# Substitutions in a Helical Minibinder Against a Bacterial Rieske Protein

The target was a Rieske (2Fe-2S) protein from Bacteria, possibly a single domain of a longer chain. Rieske proteins carry an iron-sulfur cluster and take part in electron transfer.

Target sequence: MQVPLINVQEIPAEGTKTVEFFGREVLVFMAEGNPRAIMNACLHIGGPLEQQGCEFVCQWHQAKYDVGTGKRTDGPAPKDARLMYIPTRVLDGVLTYVYGE

The site combined strand residues (M1, V3, F21, R24, M39, Y97, Y99) with loop residues (F22, G23, A41 to G46, P78, D80 to R82, M84 to P87). Much of it was greasy or aromatic, with arginines R24 and R82 and the acidic D80 among the exceptions.

The binder was a 90-residue helical minibinder. The structures and the binding outcomes below were all computed; none was measured.

Starting binder sequence: NLEVEGRSFSFEKFMNIYFYVLAKNAKKGVSQKLIKQATDLLIYIPSFVLEGESVKEIEKEIKKFAKRKGFDLKFLKSIFEDILKELLNQ

This is the structural model for those sequences.
Amino acid sequence: MQVPLINVQEIPAEGTKTVEFFGREVLVFMAEGNPRAIMNACLHIGGPLEQQGCEFVCQWHQAKYDVGTGKRTDGPAPKDARLMYIPTRVLDGVLTYVYGE
Amino acid sequence: NLEVEGRSFSFEKFMNIYFYVLAKNAKKGVSQKLIKQATDLLIYIPSFVLEGESVKEIEKEIKKFAKRKGFDLKFLKSIFEDILKELLNQ
């Protein structure tokens, strides 16, 4: 299964870009030189995330997630909450969702 | 972790299979309206997996979610059943 998300050249060096994945927002960004993708939804109750330096912060109740590890560092959410990463690979310069390949 | 028929599956494995089931249904021509409902459910369910809720409890939460939102319960149940089947095929 392969679903293209975005050309890697369109991913900002700092901050995020929003793309659509099955009618929902996905945030694409660079972390430690690697392109990454997460669902734009906090594990508390689904609120939108904004990157603030080294953290993603839920705009509804201020849950905070480390950009590097994806782990929740503060605020309301399940104890082991983390960012919902989309498993991706770069294929022909395109950041692509992959499963079973 | 999610326990299915005596086997334990991580949150990450559950999420990866959820994305696959969404993509599979979209490629089969399921309407965008129904796909958006399944994607909305995807935002709701993962916290129960993190908390170690049983399959039966998660099915109850899916029913509550579908009723509250006016979503297609039969379709959302079929998405969860497909996820469970794919997990067991790992």

In the starting model, helix 1 of the binder supplied F19, which lay against target F21, M39, I86, P87 and Y97, and Y20, which met M1 and Y99. Binder E12 formed a salt bridge with target R82. Helix 2 supplied D40, in a salt bridge with target R24, along with T39, I43 and L50. Near the C-terminus, E86 and Q90 hydrogen-bonded to target Y99.

1. The candidate carried F19Q, L22R and K24Q, all in binder helix 1. Together they were expected to weaken binding greatly, and the parent sequence was retained. F19 had touched five target residues, L22 had packed against target F22, and K24 had only grazed M1. The variant's pose was too uncertain to show replacement contacts. Polar Q19 was probably a poor match for the greasy surface beneath F19, though the three changes cannot be separated.

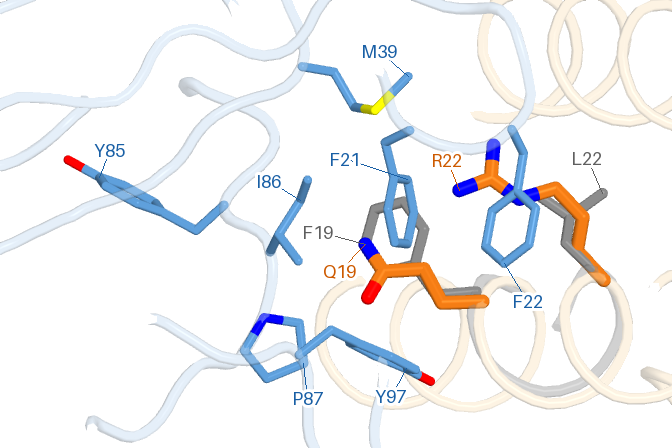
Binder substitutions F19Q and L22R, with the old side chains in gray, the new ones in orange and target residues F21, F22, M39, Y85, I86, P87 and Y97 in blue; the variant is laid onto the earlier design's pose. Only one of the repeated predictions is pictured each time, with dashes for its possible hydrogen bonds; the text goes by what most predictions agree on, which may be fewer bonds.

2. The next candidate combined F19L, Y20I and A26G, again in helix 1. Due to these substitutions, the predicted interaction was severely undermined, and the parent sequence stayed in place. Y20 had packed on target M1 and Y99, with a backbone hydrogen bond to Y97, while A26 had rested on F22. No new contacts could be read reliably. Both F19L and Y20I removed an aromatic ring, which may have cost contact with the target, but A26G could also have contributed.

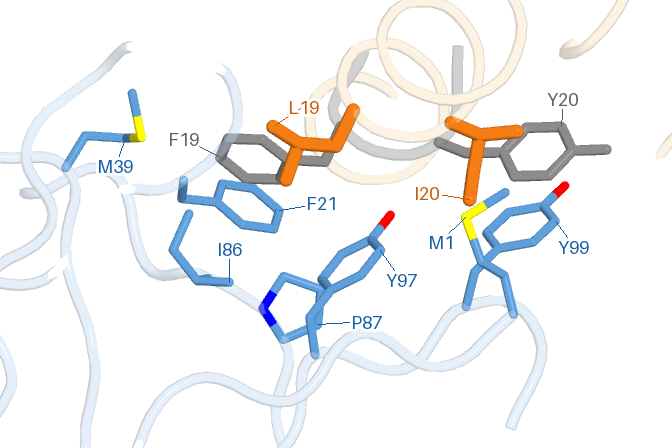
Binder substitutions F19L and Y20I near target residues M1, F21, M39, I86, P87, Y97 and Y99.

3. This candidate had one substitution, L50I, in helix 2. Here L50I raised predicted binding, and the variant became the parent sequence. L50 had packed on target D80; I50 kept that contact and added A81. The two side chains are equally greasy and similar in size, so the change in shape may have allowed the extra contact.

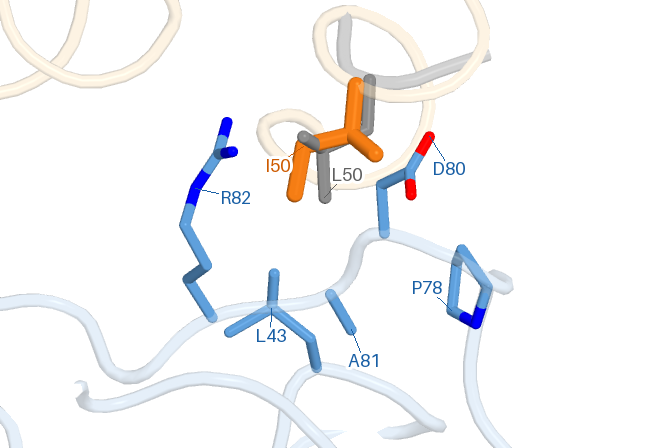
Binder substitution L50I near target residues L43, P78, D80, A81 and R82.

4. Three helix 2 substitutions followed: T39W, F48M and I50L, the last restoring the original leucine. In silico, the set should raise affinity for the target, and it was carried forward as the parent sequence. T39 had packed on target R24 and hydrogen-bonded through its side chain to the backbone of F22. W39 kept both contacts and added F21 and M39. Position 48 had no steady target contact in either form, and L50 gave up A81. Elsewhere, K27 gained F22 and I43 exchanged some neighbors, while N16 lost its backbone bond to Y97 and F19 lost F21. The larger aromatic surface of W39 was a likely contributor, but this candidate alone could not prove it.

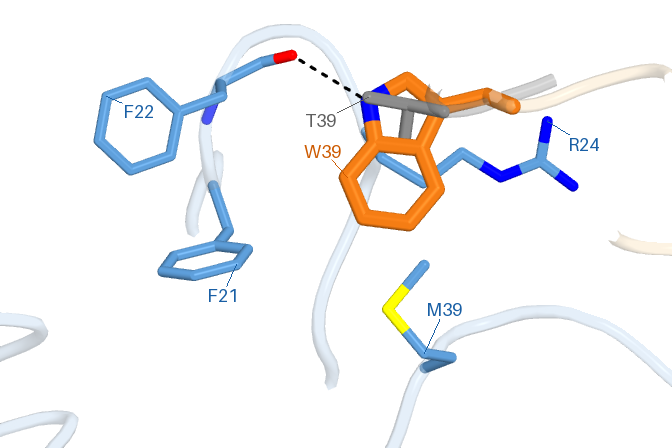
Binder substitution T39W near target residues F21, F22, R24 and M39.

5. The candidate carried Y20F and A23R in helix 1, with I43T and L50A in helix 2. In silico, the variant's affinity declined far below the running best, so the parent sequence was unchanged. A23 had packed on target M1 and F22, I43 on I45 and G46, and L50 on D80. The new pose was too uncertain for its contacts to be trusted. Placing a long, charged arginine where alanine had met two greasy residues was a plausible problem, but not one that could be isolated from the other three changes.

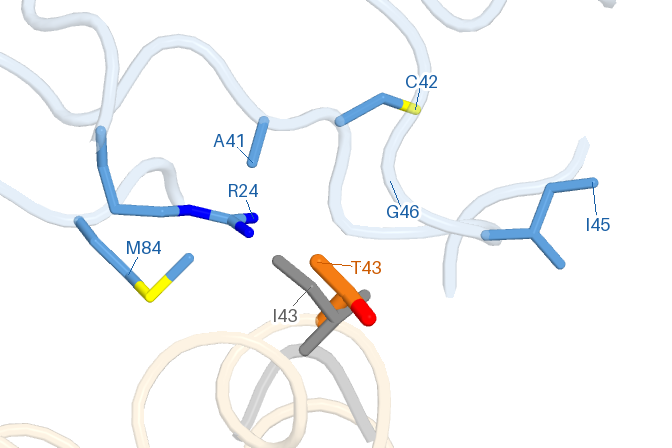
Binder substitution I43T near target residues R24, A41, C42, I45, G46 and M84.

6. A single substitution, L73E, was made in helix 4. In this variant, the binder's predicted hold on the target was essentially unchanged, and the parent sequence was kept. Neither L73 nor E73 made a steady target contact. That absence fits the result: replacing a greasy side chain with a charged one probably mattered little to an interface it did not join.

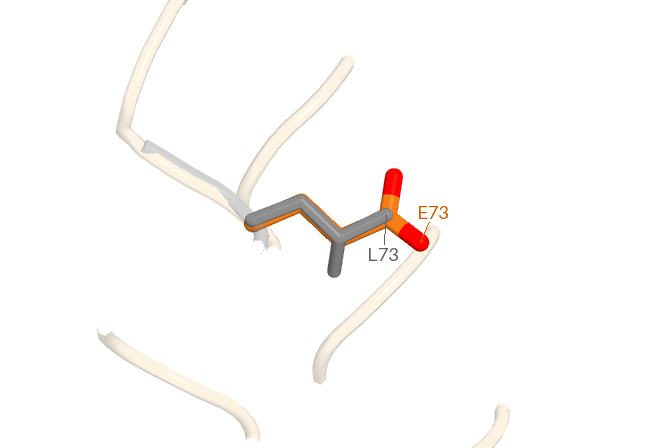
Binder substitution L73E, with no target residue close enough to be drawn.

7. This candidate changed only position 39 in helix 2, by W39T. The substitution was expected to weaken binding, and the parent sequence retained its tryptophan. T39 kept the side-chain hydrogen bond to the backbone of target F22 and the packing on R24, but lost F21 and M39. Other binder residues recovered contacts: N16 regained its backbone bond to Y97, F19 regained F21, and I35 met F22. These gains did not offset the predicted loss. With no other edit present, the result supported a real contribution from the large aromatic side chain of W39.

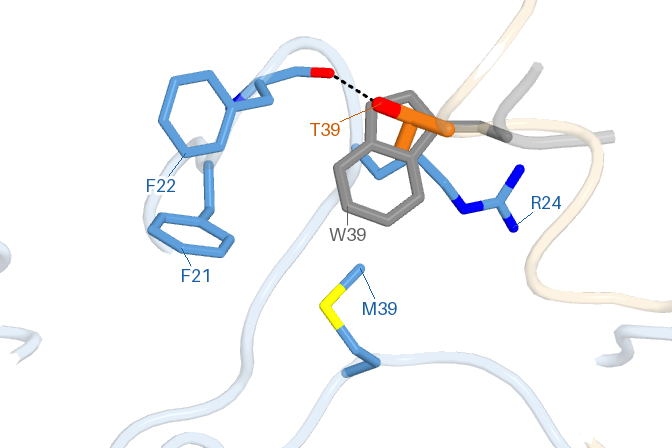
Binder substitution W39T near target residues F21, F22, R24 and M39.

8. The substitutions were Y20F in helix 1, W39Y and S47E in helix 2, and E59L in helix 3. Due to this set, the predicted interaction was badly undermined, and the parent sequence remained. F20 preserved all the listed contacts of Y20. Y39 still packed on target R24 and M39 but lost F21 and the hydrogen bond to the F22 backbone. E47 kept P78 but lost the side-chain bond to the L43 backbone, and position 59 made no steady contact either way. K27 also lost F22. Tyrosine's smaller aromatic surface may have been an incomplete substitute for tryptophan, although the other edits prevent a firm assignment.

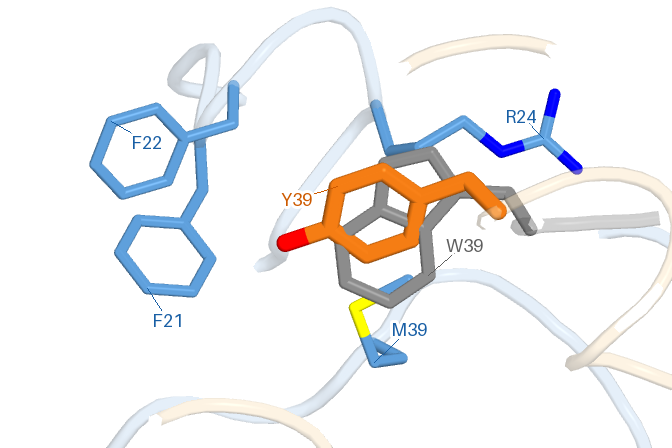
Binder substitution W39Y near target residues F21, F22, R24 and M39.

9. Three helix 1 substitutions were combined: E12W, N16H and A23G. Here they lowered predicted binding by a wide margin, leaving the parent sequence as it was. W12 still packed on target R82 but could not replace the salt bridge made by E12. H16 kept its contact with P87, whereas G23 left only slight contact with M1 and F22. F11 also lost L43. The loss of a negative charge opposite R82 was a reasonable partial explanation, with the share of each edit unknown.

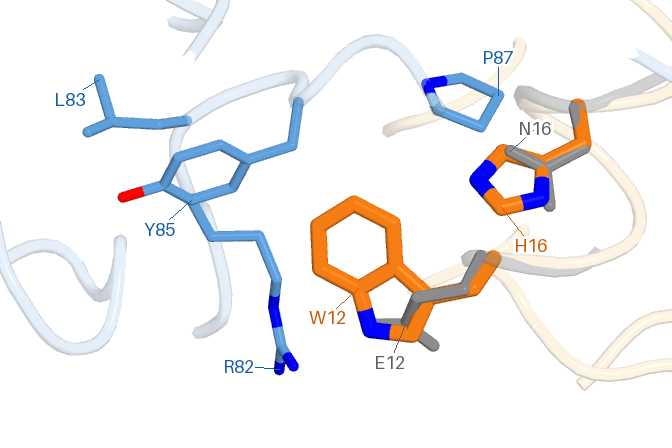
Binder substitutions N16H and E12W near target residues R82, L83, Y85 and P87.

10. The candidate joined N16D in helix 1 to K36N, P46G and S47A in helix 2. In silico, the group should raise affinity for the target, and it became the parent sequence. The direct changes were mixed. D16 made only light contact with target P87, Y97 and Y99; A47 lost the bond to the L43 backbone and merely brushed L43 and P78; and G46 had no steady contact. N36, however, formed a backbone hydrogen bond to R24. Elsewhere, Q32 gained a side-chain bond to the F22 backbone, and I43 gained L43 and M84. The added greasy contacts of I43 may have helped, but no single edit could be credited.

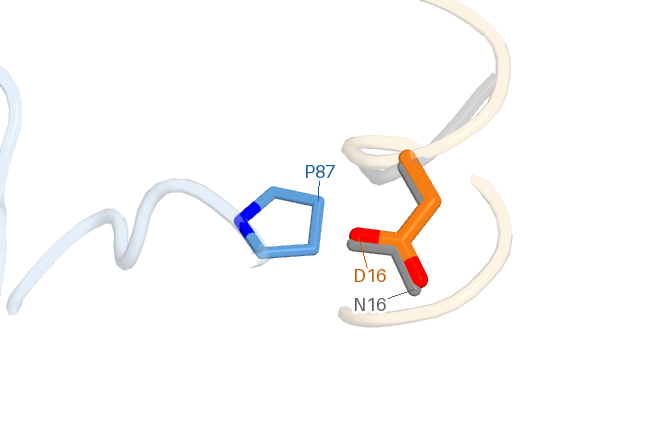
Binder substitution N16D near target residue P87.

11. This candidate carried I17Y, Y20D and A26V in helix 1, plus E86M in helix 4. In silico, the variant's affinity declined sharply relative to the running best, and the parent sequence was kept. Y17 lost its steady contact with target Y99. D20 still met Y99 but lost M1 and the backbone bond to Y97. V26 kept F22, while M86 lost the hydrogen bond to Y99. K27, I43 and Q90 each lost a contact as well. A charged aspartate was probably a poor stand-in for an aromatic ring beside M1, but the damage was shared among several sites.

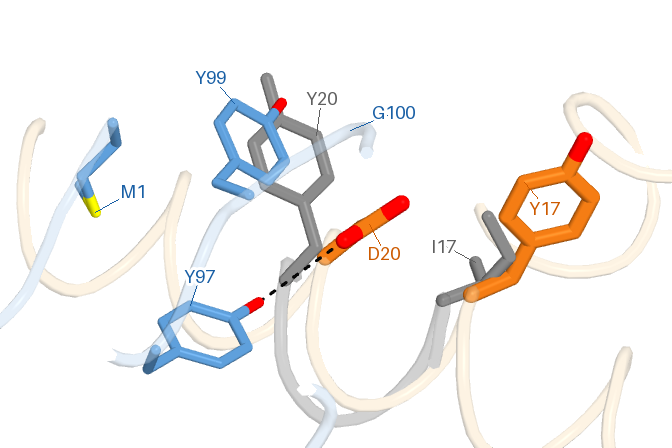
Binder substitutions Y20D and I17Y near target residues M1, Y97, Y99 and G100.

12. N36D and A47W in helix 2 were paired with E86V in helix 4. In this variant, the binder's predicted hold on the target was weaker, and the parent sequence persisted. D36 kept its backbone bond to target R24 and added a salt bridge with it. W47 packed on P78, yet E51 lost that same residue. V86 only grazed Y99. Valine cannot make the side-chain hydrogen bond that E86 had offered, which may have outweighed the gains, though A47W was not ruled out as a cause.

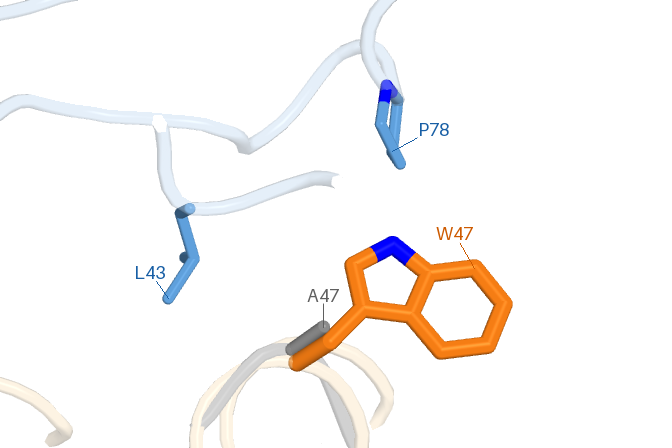
Binder substitution A47W near target residues L43 and P78.

13. A lone substitution, Q32T, was made in helix 2. It was expected to leave binding about as it was, so the parent sequence did not change. Q32 had hydrogen-bonded through its side chain to the backbone of target F22, and T32 made no steady contact. W39 also bonded to the F22 backbone, so the contact from Q32 may have been partly redundant.

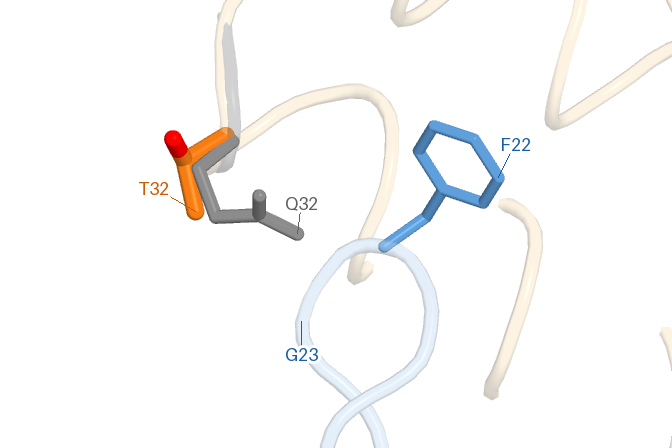
Binder substitution Q32T near target residues F22 and G23.

14. The candidate combined A23S in helix 1 with I35N and L50F in helix 2. Due to these changes, the predicted interaction was strongly undermined, and the parent sequence was retained. F50 touched target L43, D80, A81 and R82, a wider set than L50 had reached, and S23 kept M1 and F22. N35 lost a slight contact with F22. Meanwhile, Q32 and W39 lost their bonds to the F22 backbone, and N36 lost its bond to R24. These polar losses may have outweighed the broader reach of F50, but their cause could not be traced to one edit.

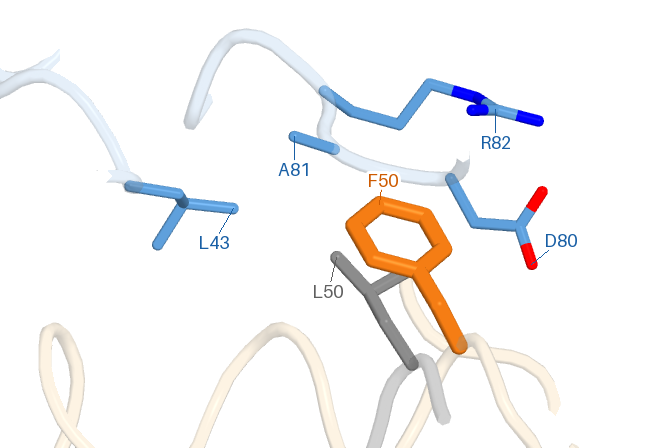
Binder substitution L50F near target residues L43, D80, A81 and R82.

15. Four helix 1 substitutions came together: D16P, Y20W, A23V and A26L. Here the set sharply lowered predicted binding, and the parent sequence stood. Most local contacts survived or grew: P16 packed on target P87 and Y99, W20 kept every listed contact of Y20, V23 added F21, and L26 kept F22. Only K27's contact with M1 and E51's with P78 disappeared. The contacts did not account for so large a decline. Proline commonly disrupts helices, so D16P was one possible cause.

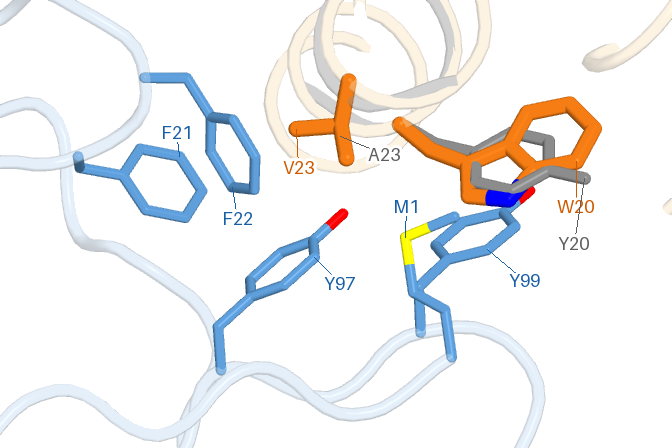
Binder substitutions Y20W and A23V near target residues M1, F21, F22, Y97 and Y99.

16. Only A23N, in helix 1, was changed. In silico, this substitution should lower affinity for the target by a large margin, and the parent sequence kept its alanine. Both A23 and N23 packed on target M1 and F22, so the contact record itself did not reveal the reason. Asparagine is larger and more polar than alanine, and may have suited this greasy spot poorly.

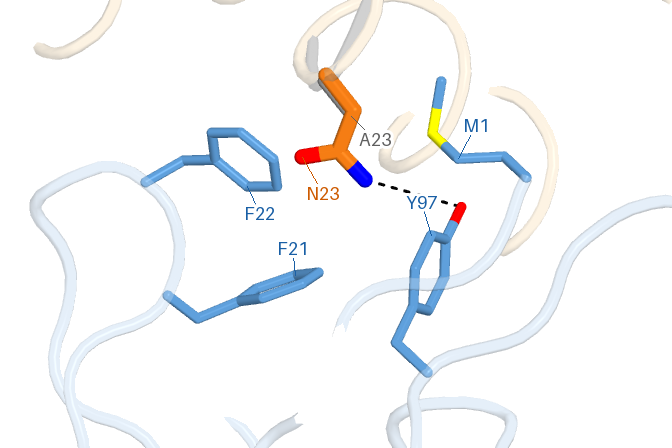
Binder substitution A23N near target residues M1, F21, F22 and Y97.

17. The candidate carried E51V in helix 2. In silico, the variant's affinity was on par with the running best, and the parent sequence was not replaced. E51 had packed on target P78; V51 made only slight contact with P78 and K79. The similar result suggested that neither the charge nor the fuller contact at this position was critical.

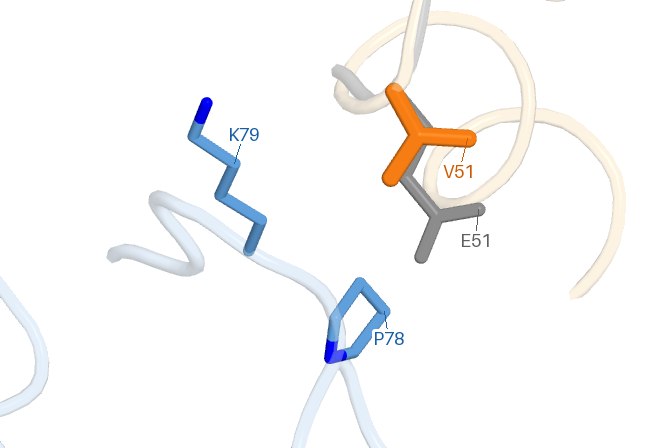
Binder substitution E51V near target residues P78 and K79.

The overall best was the design introduced as candidate 10, predicted to bind far better than the starting sequence.

Final binder sequence: NLEVEGRSFSFEKFMDIYFYVLAKNAKKGVSQKLINQAWDLLIYIGAMVLEGESVKEIEKEIKKFAKRKGFDLKFLKSIFEDILKELLNQ

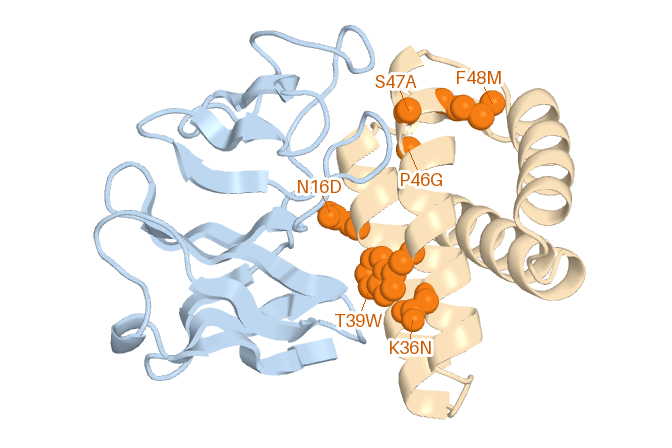
The whole final complex, with the target in pale blue, the binder in pale orange and side chains that differ from the start shown as orange spheres.

For this target, the predictions favored a broad greasy and aromatic interface supported by a few well-placed polar contacts. Binder position 39 gave the clearest positive lesson: tryptophan met target F21, R24 and M39, and its replacement by threonine alone was unfavorable. Position 23 gave the clearest warning. Asparagine alone was strongly unfavorable beside M1 and F22, and arginine, glycine, serine and valine appeared only in losing groups. Small, greasy alanine was the best-supported choice.

F19 and Y20 formed much of the aromatic contact in helix 1, and keeping them was the cautious choice. Their replacements were tested only in groups, and the retained contacts of F20 and W20 leave their individual effects open. Greasy I17 and I43 also merited retention, with the same reservation. At position 50, isoleucine was favored over leucine in the original setting, but leucine returned in a later winning group, so no universal preference emerged.

Among polar contacts, E12 faced target R82, D40 faced R24, and E86 and Q90 reached Y99. The predictions suggested preserving these, although D40 and Q90 were never substituted and changes at E12 and E86 were always combined with others. Positions 32, 51 and 73 tolerated the single changes tried. The main things to avoid were polar or bulky replacements at position 23, loss of the tryptophan at 39, and the assumption that more contacts must mean stronger predicted binding.